Designing a minibinder against a histidine phosphatase family protein

A surface rich in methionine, leucine and phenylalanine poses a problem of fit: greasy side chains offer plenty to bury but little to fix a partner's orientation, and any polar group buried among them must be compensated for the water it loses. The target here, a histidine phosphatase family protein from Acanthopleuribacteraceae, presented such a site to an 86-residue minibinder. All structures and binding outcomes described here were computed, not measured.

Target sequence: MRFMMLLMMAMGIWVQAGEVTLVYLVRHAEKVDSSDDAGLTEAGQARADKLATFFSRIPLAGVYATEYKRTQLTAAPVAKVAGQSVTVIGAREAGSLVKAVHAAKGKALFVAGHSNTVPQLIEMLGGPEVHIDHADYDNLFLLMIHDDRAVLQNFRFTP

Starting binder sequence: EKKEKEESYAFPSDSGDFNLFVKKVTNLKTGESRLTILVLFFDVEKLNEKKIKEIAKAIQRALANPNFNEEAAKKLKEEIEKILKQ

In trial 1, D14R, when placed in the starting design, left predicted binding about where it was. The binder could not be placed reliably on the target with either aspartate or arginine at this loop position, so there were no contacts to compare. The starting design remained the best design so far.

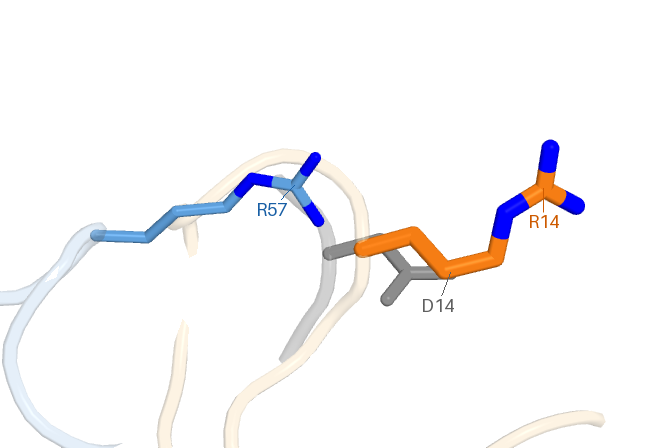
D14R is shown with target Arg57, with the old side chain in gray, the new one in orange and the target in blue. Here and below, any dashes link polar atoms that lie close in one sampled model; only those that persist from model to model count as bonds in the text.

Trial 2 combined A10L with D14R, and against the best design so far the pair likely won on predicted binding by a wide margin. The binder now took a defined position. Its Leu10, in the first strand, nestled against target Phe54, Phe155 and Phe157, while its Arg14 only grazed target Arg57. Since D14R alone had made little difference, leucine was probably the deciding change, reaching into an aromatic cluster that alanine was too short to fill. Both substitutions were carried forward.

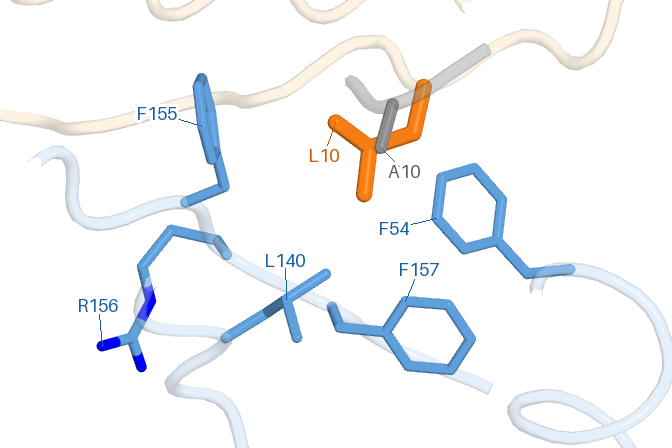
A10L is shown with target Phe54, Leu140, Phe155, Arg156 and Phe157.

Trial 3 engineered L10E into this binder, making it a far looser predicted partner. Where binder Leu10 had rested against three phenylalanines, glutamate left the complex without a dependable arrangement. A carboxylate is costly to strip of water, and these rings presumably offered little in return. Leucine stayed.

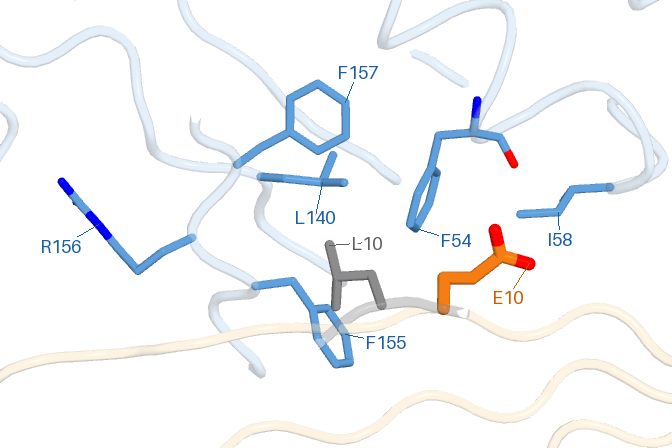
L10E is shown among target Phe54, Ile58, Leu140, Phe155 and Phe157.

The substitution in trial 4 was I37L, which was predicted to underperform the best design so far. Either residue, in the binder's third strand, made a backbone hydrogen bond to the backbone of target Met8. Elsewhere, binder Pro12 gained contact with target Arg57 and binder Phe21 with target Leu142, while binder Gln60 lost target Ile13. These contacts did not clearly explain the loss, though beta-branched isoleucine may have suited the strand better. Ile37 was retained.

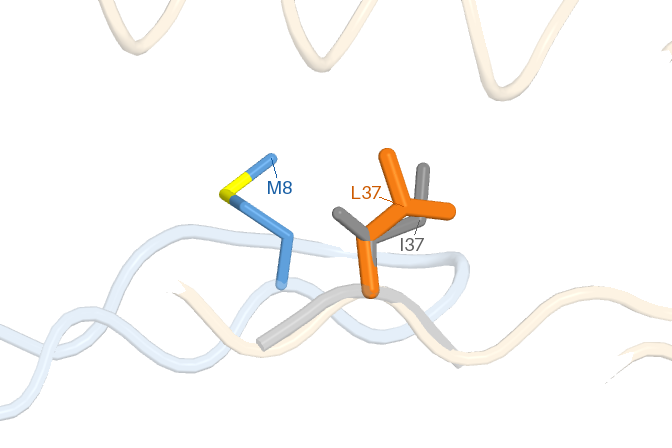
I37L is shown beside target Met8.

In trial 5, F42H left the binder's modelled hold on the target tighter. Phenylalanine in this binder loop had lain against target Phe3, Ile58 and Pro59, whereas histidine kept only Pro59, so the contacts did not account for the gain. A smaller, more polar ring may have been easier to accommodate there. His42 joined the best design so far.

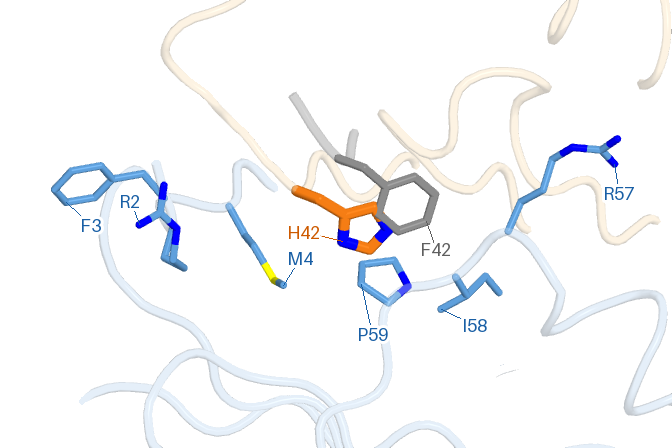
F42H is shown with target Phe3, Ile58, Pro59 and their neighbors.

The variant in trial 6, carrying L35T and L63I, showed essentially unchanged predicted binding. In the binder's third strand, Leu35 had shared a backbone hydrogen bond with target Ala10, while Thr35 merely brushed target Met8, Met9 and Ala10. In its first helix, position 63 went from skimming target Met9 and Ala10 to resting on Met8. Binder Leu40 also lost contact with target Leu22. The two substitutions may have offset each other or each mattered little, and neither was kept.

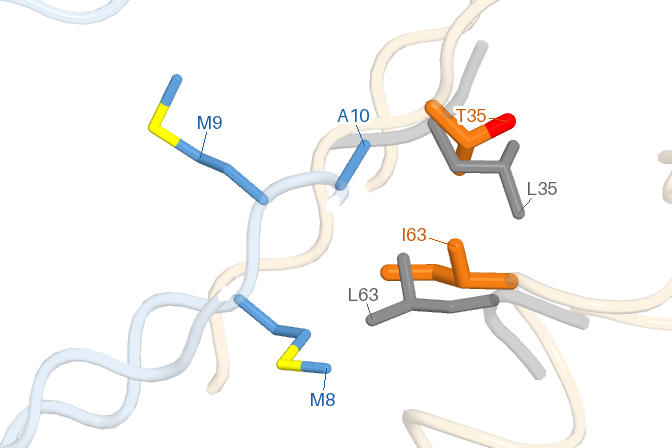
L35T and L63I are shown with target Met8, Met9 and Ala10.

In trial 7, L10E and D43Y, when placed in the best design so far, shifted predicted binding sharply for the worse. Binder Leu10 had engaged the target's phenylalanine cluster, and binder Asp43, in a loop, had made no lasting contact. The variant had no reliable placement. L10E had done similar damage alone and was probably enough to explain this, leaving the effect of tyrosine unknown. Both were dropped.

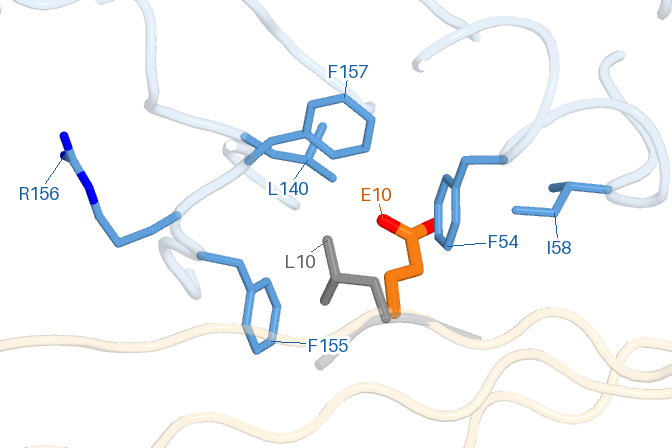
L10E is shown with the variant overlaid on the earlier pose, near target Phe54, Phe155 and Phe157.

Against the best design so far, L40W in trial 8 likely lost heavily on predicted binding. Binder Leu40, in the third strand, had leaned on target Leu22, but with tryptophan no convincing complex emerged. The indole was plausibly too bulky for the space where the two proteins' strands met. Leu40 stayed.

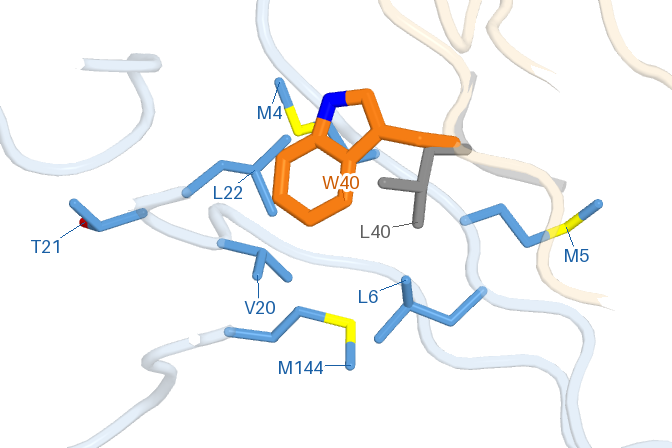
L40W is shown with the variant overlaid on the earlier pose, near target Met5, Leu22 and Met144.

With L63R engineered into the binder in trial 9, the target was expected to find it much the same partner. Leucine had lightly touched target Met9 and Ala10, and arginine did the same to Ala10, Met11 and Gly12 as the binder shifted position. Binder Leu38 traded target Met144 for Trp14, binder His42 gained a hydrogen bond to target Gln16, and binder Val44 lost target Met4. These exchanges apparently balanced out, and the substitution was not kept.

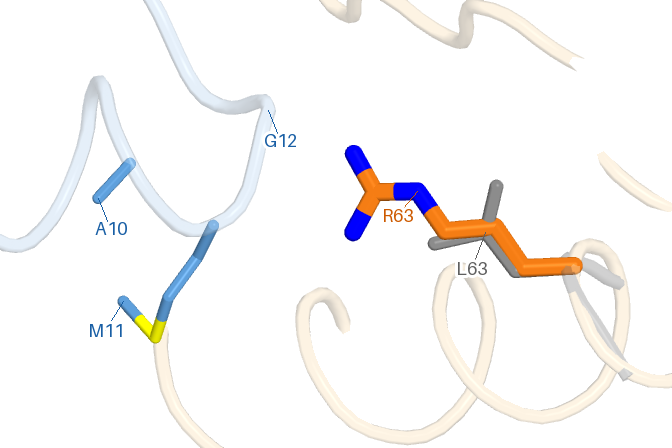
L63R is shown with the old binder overlaid on the new pose, beside target Ala10, Met11 and Gly12.

Trial 10 tested L35K, which roughly matched the best design so far in the predictions. The binder's backbone hydrogen bond to target Ala10 gave way to glancing contact with target Met9 and Ala10. Together with the earlier threonine variant, this suggested that little depended on this end of the strand pairing. Leu35 remained.

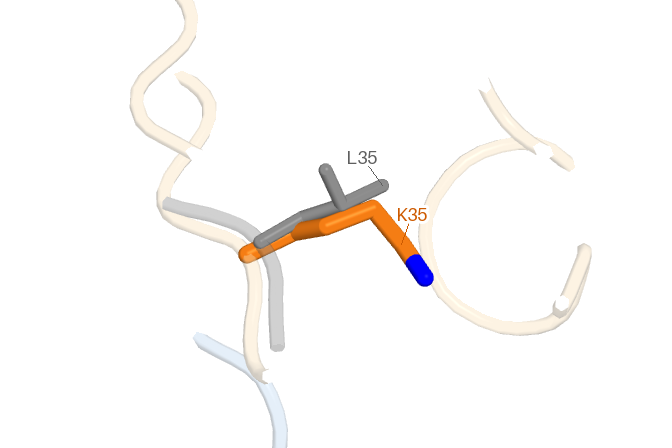
L35K is shown with no target residue close enough to be drawn.

In trial 11, I55L left the computed hold on the target about as it was. Binder Ile55, in the first helix, had no consistent target contact, and leucine only just reached target Leu6. Binder Leu10 meanwhile lost its contact with target Phe157. Swapping similar side chains at the margin of the interface seemed to matter little, and Ile55 stayed.

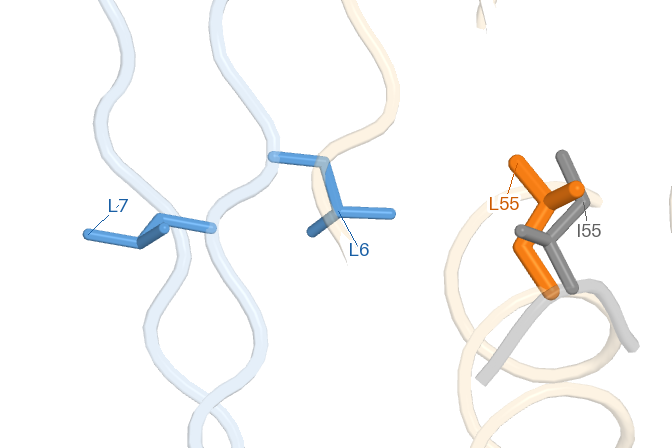
I55L is shown near target Leu6 and Leu7.

The P12N variant of trial 12 showed improved predicted binding. Proline, in the binder's first strand, had simply rested on target Phe54. Asparagine kept that contact, hydrogen-bonded to the Phe54 backbone and also lay against target Arg57, although binder Leu40 lost target Leu22. The gain may have come from the new hydrogen bond, from relieving a strand of proline, or from both. Asn12 was carried forward.

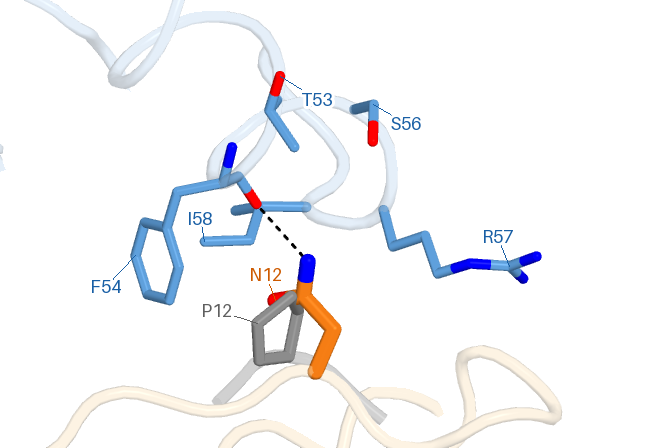
P12N is shown with target Thr53, Phe54, Ser56, Arg57 and Ile58.

In trial 13, L38R, when placed in the best design so far, shifted predicted binding very unfavorably. Binder Leu38, in the third strand, had sat against target Leu7 and Met144, and with arginine the binder had no settled position. The likely cause was a long, charged side chain forced into a nonpolar patch. Leucine was retained.

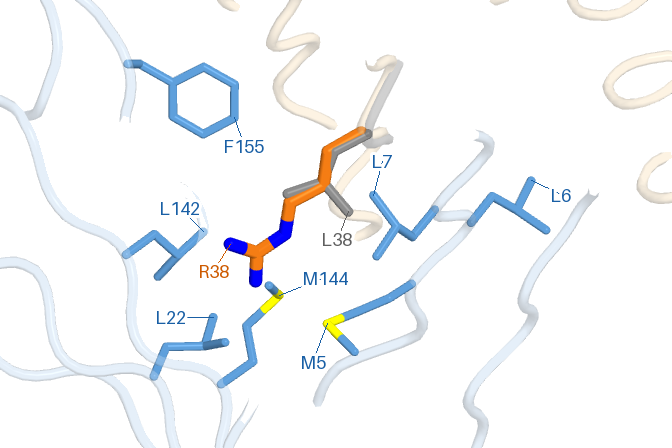
L38R is shown with the variant overlaid on the earlier pose, near target Leu7, Leu22, Leu142 and Met144.

Against the best design so far, R14T in trial 14 likely tied on predicted binding. Both residues hydrogen-bonded to target Arg57 through the backbone of the binder's loop, which may explain why the side chain made so little difference. Arg14 stayed.

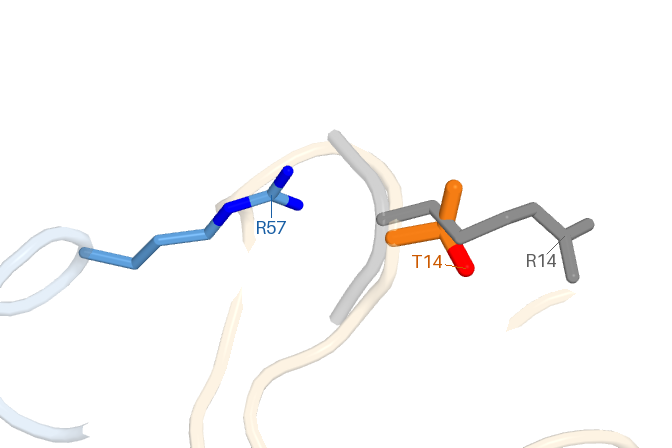
R14T is shown beside target Arg57.

Engineering S8W into the binder in trial 15 made it a far looser predicted partner. Binder Ser8, in the first strand, had fitted against target Phe155 and Arg156 and hydrogen-bonded to the Arg156 backbone. The tryptophan variant could not be positioned with confidence, probably because it removed the hydroxyl and added bulk where the chains ran close together. Ser8 was kept.

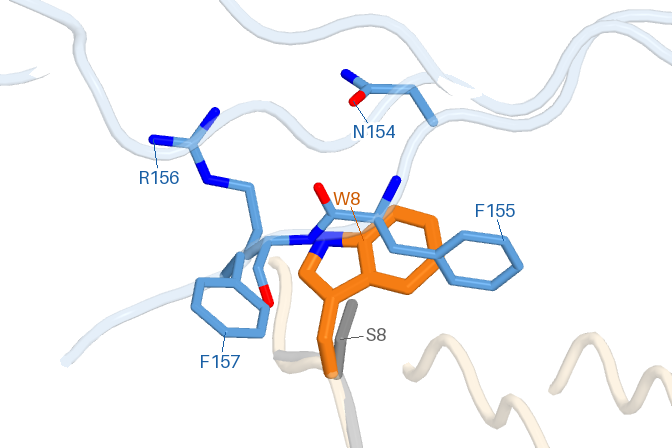
S8W is shown with the variant overlaid on the earlier pose, beside target Asn154, Phe155, Arg156 and Phe157.

The best design overall came from trial 12 and carried A10L, P12N, D14R and F42H. It was predicted to bind far better than the start, with a confidently modelled interface.

Final binder sequence: EKKEKEESYLFNSRSGDFNLFVKKVTNLKTGESRLTILVLFHDVEKLNEKKIKEIAKAIQRALANPNFNEEAAKKLKEEIEKILKQ

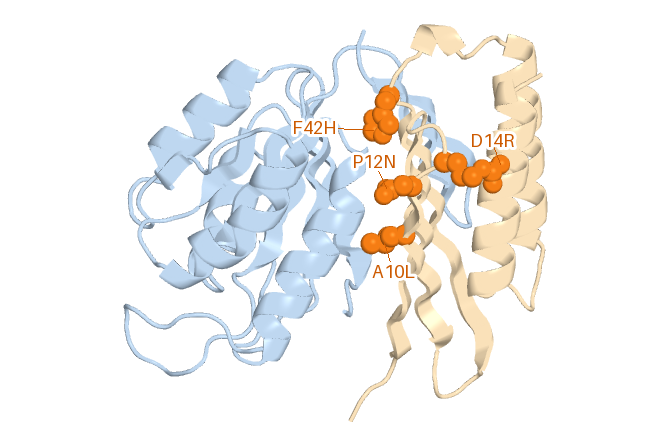
The final complex is shown with the target in pale blue, the binder in pale orange and the side chains that differ from the start as orange spheres.

The predictions favored a binder that combined nonpolar packing with backbone hydrogen bonds. Around target Phe54 and Phe155, that meant leucine at binder position 10, accompanied by Phe21, with a small serine at 8 and asparagine at 12 bonding to the target backbone. Along the binder's third strand, Ile37, Val39 and Phe41 paired with the backbones of target Met8, Leu6 and Met4, with isoleucine preferred over leucine at 37. Between them, medium-sized nonpolar side chains suited the site: binder Leu38 met target Leu7 and Met144, and binder Leu40 met target Met5. Histidine was favored over phenylalanine at binder position 42, and in the final model it touched target Phe3, Ile58 and Pro59.

Binder positions 14, 35, 55 and 63 tolerated the substitutions tried without clear benefit. What the predictions most strongly disfavored was charge in place of leucine at 10 or 38, and the bulk of tryptophan at 8 or 40.